Client: The target is the Halobacterial output domain-containing protein from Natronococcus pandeyae: MMSVKLRETADNKWYFTITEPPPSIAVIEAIVFVSDQDSLDMEPLAEVIDPDAIDQLLCCDDTVMVSFSWQKHGVEISGSDEIVISKKEYDRSDPVSADEDVA

The starting nanobody, numbered sequentially, is: QVQLQESGGGLVQAGGSLRLSCAASGSTSRIRLMGWYRQAPGKEREFVAGIYSDGSTDYADSVKGRFTISRDNDTVYLQMNSLKPEDTAVYYCAAFIPGRGGDDSGRQYWGQGTQVTVSS

Folding the sequences together gives this model.
């Protein structure tokens, strides 16, 4: 049972409603949902942004928006209940595959 | 590729009921979410109800308690009770298939739509 529900899709964007706090867990589930990744194989969210800071910022002010990149997606969290996941458009020329193969 | 075919729309009096069906065909094994959206003339398309592959459901506030979504294999149903004129719209079935890893993102597929008209 997930803590997010997908409500809308558009070109390369996925709009989720958060149904169970905290938002930091909801983000992980949203990314897993759209990309079918095993969460155990993913870079920990904490290495990109402090999950406790996200949760504290969003708990008490519906006007706050948090935005960052994680797992090759853009992540926007608005107020207490909306996540937008977006596809990063420039990854086709990203040298990340080149540094994996350098020996 | 997934194809979605809706049926069950029609004209009904306020307070009445209708049951919509959506049959999915094609590459259906990876469908993670099926659901219904609706669009009234001059309005944006809006979410109505969804059912996830684990059986969990989601409803828009405007239809909670009146509509029930259910699934049998690759066919999804929307039981619409206590219909109101405000429910008049074209209803679209949608199915979501996730990507295959971090570089590949999910995709939503849409049906052709079925008209529901609720007269007062």
């Amino acid at each position: 049972m997930m803590s997010v529900k997908l409500r809308e899709t558009a070109d390369n964007k996925w709009y989720f409603t958060i149904t169970e706090p905290p938002p930091s867990i909801a983000v992980i589930e949203a990314i897993v949902f759209v990309s079918d990744q095993d969460s155990l194989d993913m870079e920990p969210l904490a290495e990109v942004i402090d999950p406790d800071a996200i949760d504290q910022l969003l708990c008490c002010d519906d006007t706050v928006m948090v935005s960052f990149s994680w797992q090759k997606h853009g992540v926007e969290i608005s107020g207490s209940d909306e996540i937008v996941i977006s596809k990063k458009e420039y990854d086709r020329s990203d040298p990340v595959s080149a540094d994996e193969d350098v020996a | 590729q997934v194809q979605l075919q809706e049926s069950g729309g029609g004209l009904v009096q306020a307070g009445g009921s209708l049951r919509l069906s959506c049959a999915a065909s094609g590459s259906t094994s990876r469908i993670r979410l099926m659901g219904w959206y609706r669009q009234a003339p001059g309005k944006e398309r809006e979410f109505v109800a969804g059912i996830y592959s684990d059986g969990s459901t989601d409803y828009a506030d405007s239809v909670k308690g009146r509509f029930t979504i259910s699934r049998d294999n690759d066919t999804v149903y929307l039981q619409m009770n206590s219909l109101k004129p405000e429910d008049t719209a074209v209803y679209y079935c949608a199915a979501f298939i996730p990507g295959r890893g971090g570089d590949d993102s999910g995709r939503q597929y849409w049906g052709q739509g079925t008209q529901v008209t609720v007269s007062s």

Consultant: All the effects described here are computed from the interfaces of predicted structures, and neither structures nor outcomes are measured.

Client: What happens with D to Y at position 58 and G to D at 99 in the binder?

Consultant: In CDR2, D58 lies against target K5 and forms a salt bridge with target R7. In CDR3, G99 makes a backbone hydrogen bond with target V34. Predicted binding is greatly reduced, with no reliable pose. Either the lost charge pair or crowding at 99 could be responsible.

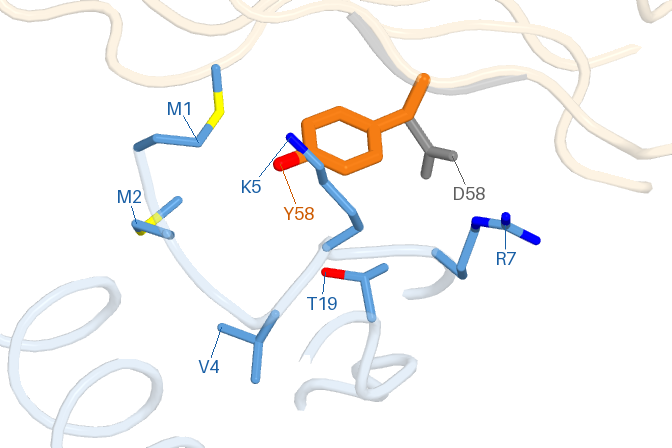
D to Y at 58, overlaid on the parent's pose near target K5 and R7, with the old side chain gray, the new orange and target residues blue. Dashes in these pictures mark polar contacts in a single prediction; only those that persist from model to model count as bonds in the text.

Client: And R to S at 100 with G to S at 106?

Consultant: Both are in CDR3, where R100 grazes target S35 and G106 bonds backbone to backbone with target V34. The pair is predicted to weaken binding sharply. Placement becomes uncertain, and this variant cannot separate the two mutations.

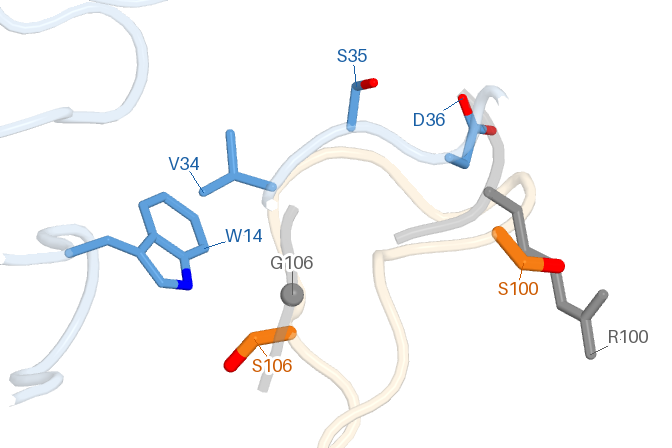
Serines at 100 and 106, with target W14, V34, S35 and D36.

Client: What about G to S at 106 alone?

Consultant: With only that V34 partner changed, predicted affinity is still far lower, and no dependable pose emerges. Glycine may allow a backbone shape that serine adopts less easily in this parent.

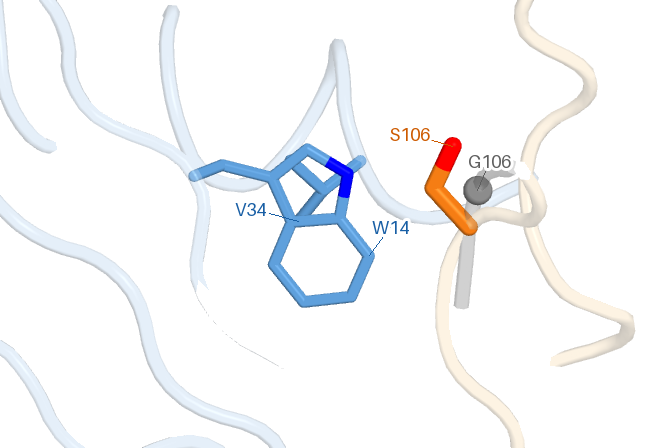
G to S at 106, with target W14 and V34.

Client: Y to E at 52?

Consultant: This CDR2 tyrosine rests on target M2, K5 and F33 and hydrogen-bonds to the backbone of target L6. The mutation is predicted to be strongly deleterious, leaving the complex unsettled. A smaller, charged side chain probably cannot replace the ring's broad contact.

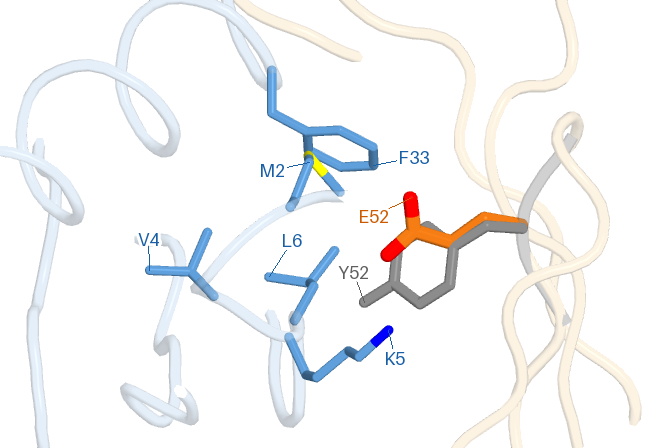
Y to E at 52, overlaid on the parent's pose near target M2, K5, L6 and F33.

Client: R to W at 32 with S to V at 56?

Consultant: R32 in CDR1 lies on target F33, bonds to its backbone and pairs with target D36. S56 in CDR2 hydrogen-bonds to target K5. Predicted binding is much reduced, without a credible pose. Both replacements give up polar interactions, so either could matter.

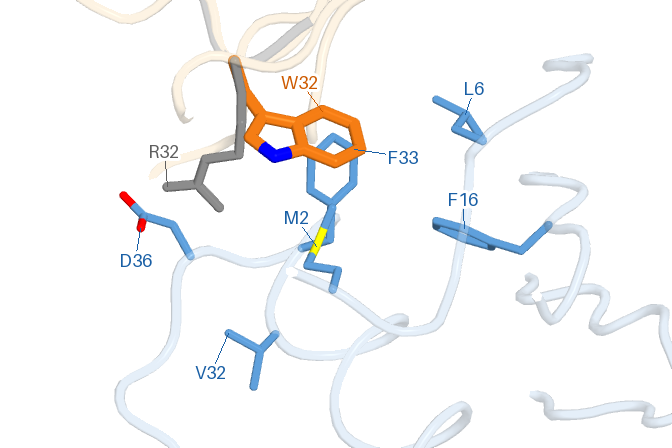
R to W at 32, overlaid on the parent's pose near target F33 and D36.

Client: D to S at 58?

Consultant: This changes the partner of target K5 and R7 by itself. Predicted affinity is far lower, and the nanobody finds no clear placement. Serine is shorter and neutral, which suggests these basic residues favor a negative charge here.

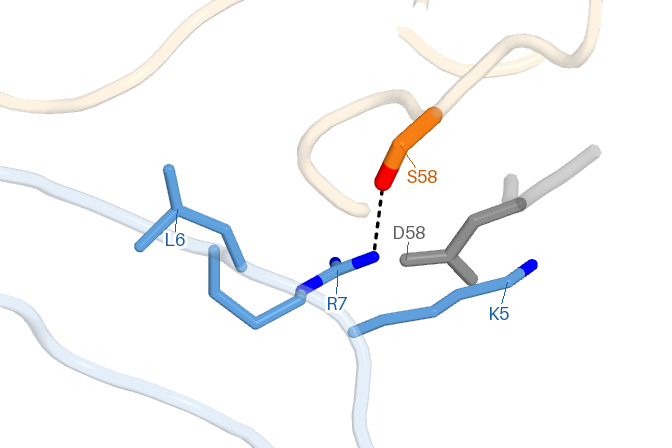
D to S at 58, with target K5, L6 and R7.

Client: F to M at 96 with G to N at 99?

Consultant: F96 in CDR3 sits against a hydrophobic patch of target L6, W14, F33 and V34, and G99 bonds to that valine's backbone. The variant is predicted to weaken binding greatly, and its pose is unreliable. Methionine may cover the patch poorly, or asparagine may distort the loop.

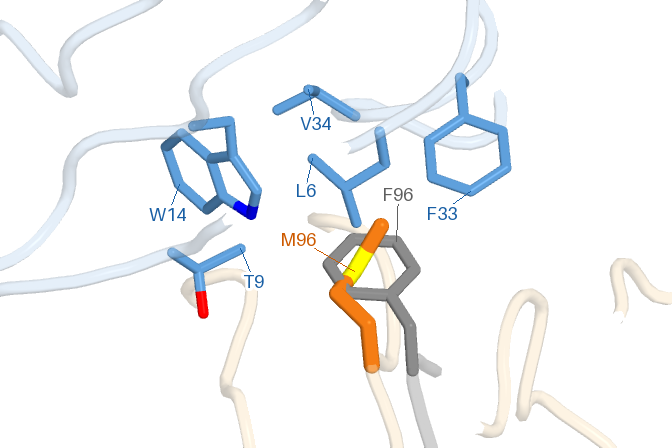
F to M at 96, with target L6, W14, F33 and V34.

Client: R to K at 32 with S to R at 56?

Consultant: The old residues contact target F33 and D36, and target K5, respectively. This pair is predicted to be highly deleterious, with no well-defined complex. Lysine keeps the charge but has fewer hydrogen-bond donors, while arginine at 56 could repel K5. Neither effect is isolated.

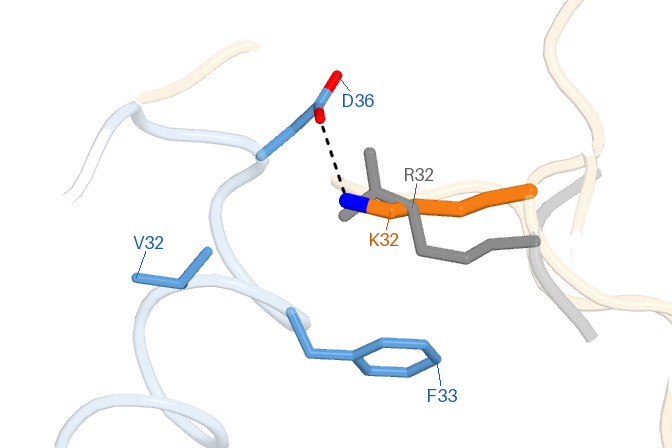
R to K at 32, with target V32, F33 and D36.

Client: Y to L at 52 with G to S at 101?

Consultant: Y52 contacts target M2, K5, L6 and F33, and G101 in CDR3 makes a backbone bond with target S35. Predicted binding is severely reduced, and the docking is doubtful. Leucine, like glutamate, lacks the ring and hydroxyl, though the glycine mutation may contribute.

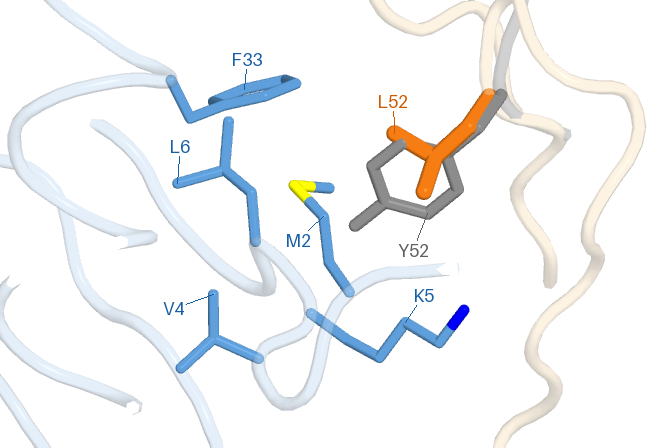
Y to L at 52, overlaid on the parent's pose near target M2, K5, L6 and F33.

Client: S to E at 56?

Consultant: The serine hydrogen-bonds to target K5. This mutation is predicted to strengthen binding, and the variant becomes the parent. E56 forms a salt bridge with K5 and lies against both it and target M1. Greater reach and a complementary charge probably explain the gain.

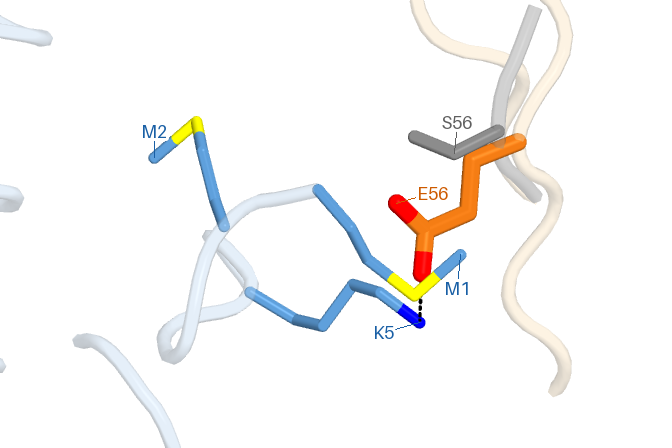
S to E at 56, with target M1, M2 and K5.

Client: Y to G at 59 with G to S at 106?

Consultant: Y59 in CDR2 only brushes target R7, and G106 bonds to target V34. Predicted affinity is much lower than the parent's, with no trustworthy pose. Serine at 106 may again be responsible, or removing the tyrosine may loosen CDR2.

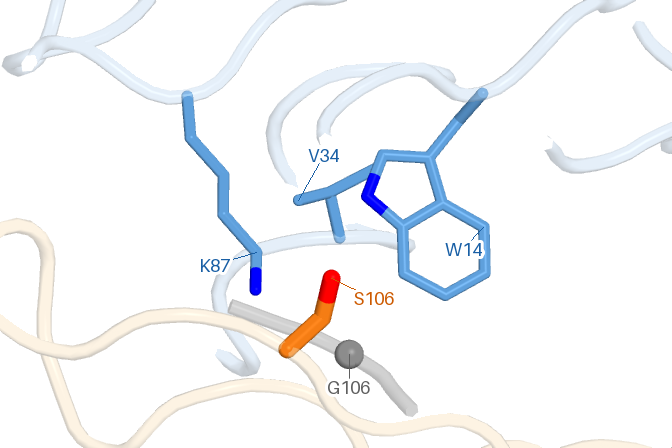
G to S at 106, with target W14, V34 and K87.

Client: P to G at 98 with G to F at 99?

Consultant: P98 in CDR3 leans on target D36, next to G99 and its bond with target V34. Together they are predicted to weaken binding markedly, and placement is unresolved. Losing proline's rigidity or adding a bulky ring could each disturb the backbone pairing.

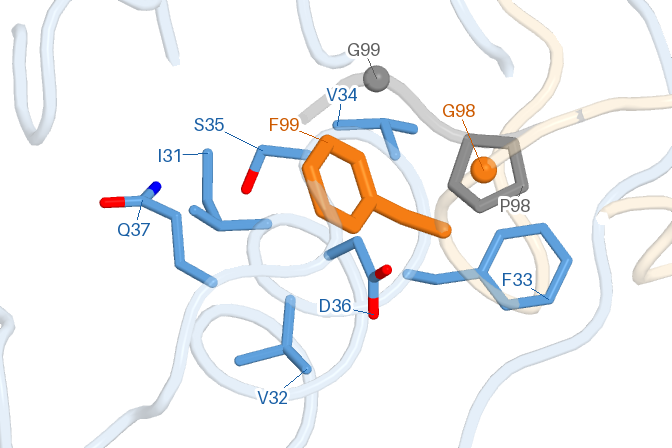
Glycine at 98 and phenylalanine at 99, overlaid on the parent's pose near target V34, S35 and D36.

Client: I to V at 97 with G to S at 106?

Consultant: I97 in CDR3 has no consistent target contact, while G106 has its backbone bond to target V34. Predicted binding is improved, so both mutations enter the parent. S106 rests on target W14 and bonds to the V34 backbone, while binder S105 loses its contacts with target W14 and H73. V97 makes no consistent contact either.

Client: Why does serine at 106 behave differently here?

Consultant: The contacts don't settle that. Valine might let the loop accommodate it, perhaps helped by binder E56, but no variant tests valine alone. The gain belongs to the combination.

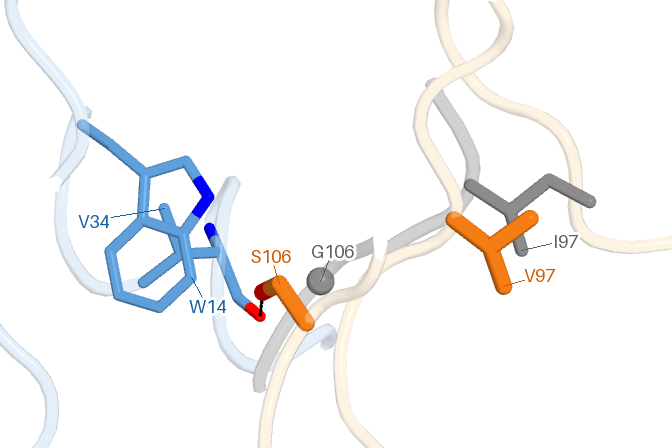
Valine at 97 and serine at 106, with target W14 and V34.

Client: D to S at 103 with S to Y at 105?

Consultant: In CDR3, D103 forms a salt bridge with target K72, and S105 now just skims target K87. Predicted affinity is far lower, and no convincing pose remains. The missing charge or the added bulk could account for it.

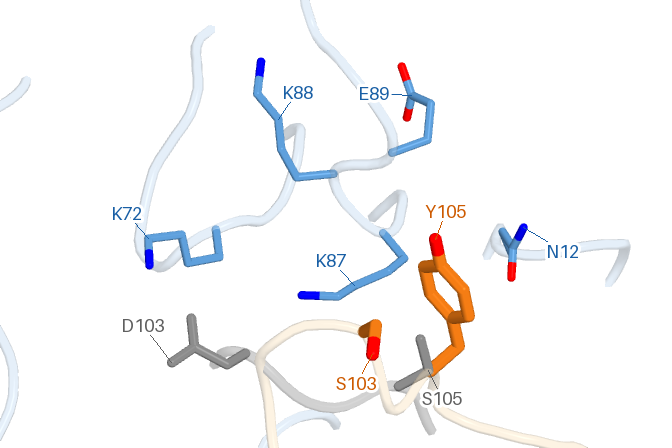
Serine at 103 and tyrosine at 105, overlaid on the parent's pose near target K72 and K87.

Client: Y to L at 59 with D to F at 103?

Consultant: Y59 has slight contact with target R7, and D103 pairs with target K72. The variant is predicted to be strongly deleterious, its placement uncertain. Losing that salt bridge would fit both variants at 103, although each carries a second mutation.

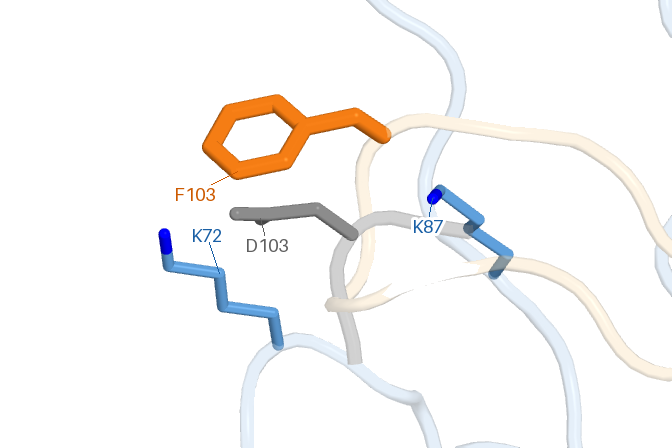
D to F at 103, with target K72 and K87.

Client: D to Q at 58 with D to E at 104?

Consultant: D58 lies against target K5 and R7, pairing with the arginine. D104 in CDR3 lightly contacts target H73 and K87. Predicted binding is greatly reduced, with no secure pose. Neutralizing 58 is the likelier cause, but lengthening 104 cannot be excluded.

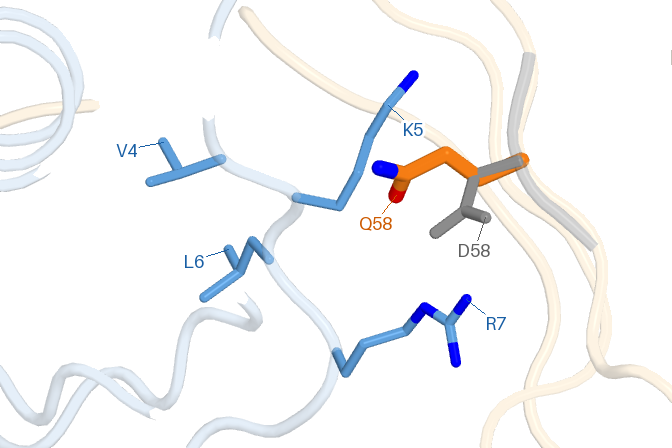
D to Q at 58, overlaid on the parent's pose near target K5 and R7.

Client: D to S at 58 in the current parent?

Consultant: The aspartate still pairs with target R7, now with binder E56 nearby. The mutation is again predicted to weaken binding sharply, leaving the pose undetermined. An acid facing target K5 apparently cannot replace the one facing R7.

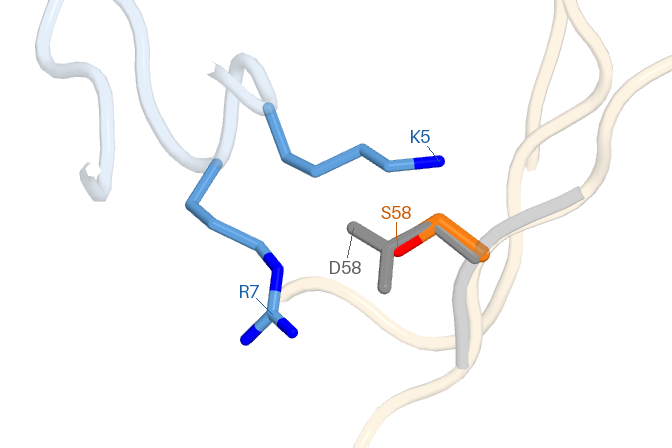
D to S at 58, overlaid on the parent's pose near target K5 and R7.

Client: G to E at 102?

Consultant: This CDR3 glycine hydrogen-bonds to target K87 through its backbone. Predicted binding is essentially unchanged, so the parent stays. E102 keeps that bond and adds contact with target Q71 and K72, but no salt bridge. There seems to be room for a side chain, with little benefit from this one.

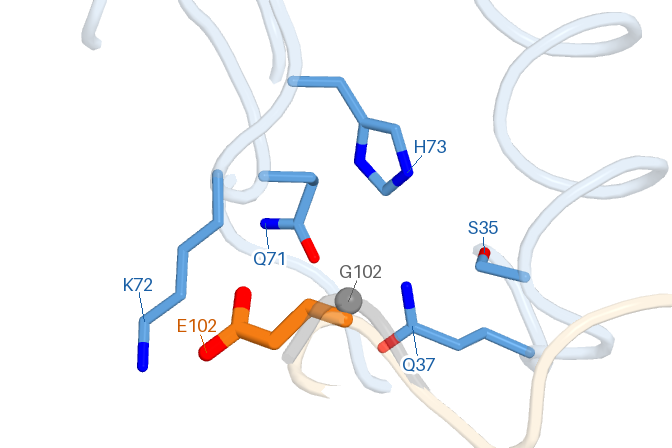
G to E at 102, with target Q71 and K72.

Client: Which design comes out best?

Consultant: The one with S to E at 56, I to V at 97 and G to S at 106. Its modelled interface is confident, and its predicted affinity is far higher than the starting design's: QVQLQESGGGLVQAGGSLRLSCAASGSTSRIRLMGWYRQAPGKEREFVAGIYSDGETDYADSVKGRFTISRDNDTVYLQMNSLKPEDTAVYYCAAFVPGRGGDDSSRQYWGQGTQVTVSS

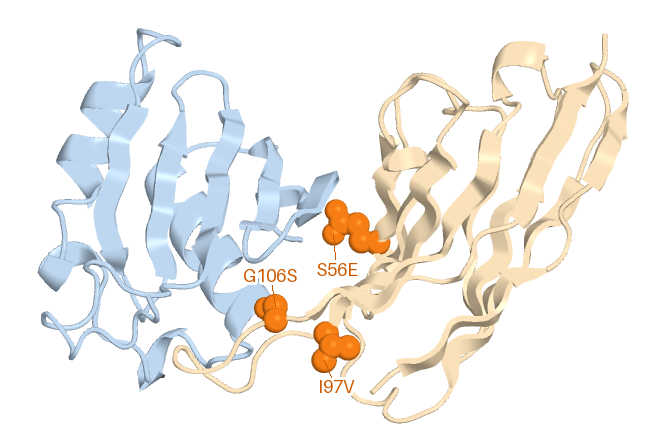
The final complex, with the target pale blue, the binder pale orange and the mutated side chains as orange spheres.

Client: So what does this target want from a binder?

Consultant: The predictions favor acids facing its basic residues: binder E56 against target K5, and binder D58 against target R7. Single mutations support both, as they do the tyrosine at binder 52, which spans target M2, K5, L6 and F33.

With less direct evidence, they favor binder D103 opposite target K72, arginines at binder 30 and 32 opposite target D36, and binder F96 on the hydrophobic patch around target W14. Glycines at binder 99 and 101 suit backbone pairing with target V34 and S35.

They disfavor neutralizing binder 58 or removing the ring at 52, and, more tentatively, neutralizing 103 or adding a side chain at 99. Serine at 106 is favored only in the company of V97 and E56, so it should not be transferred alone.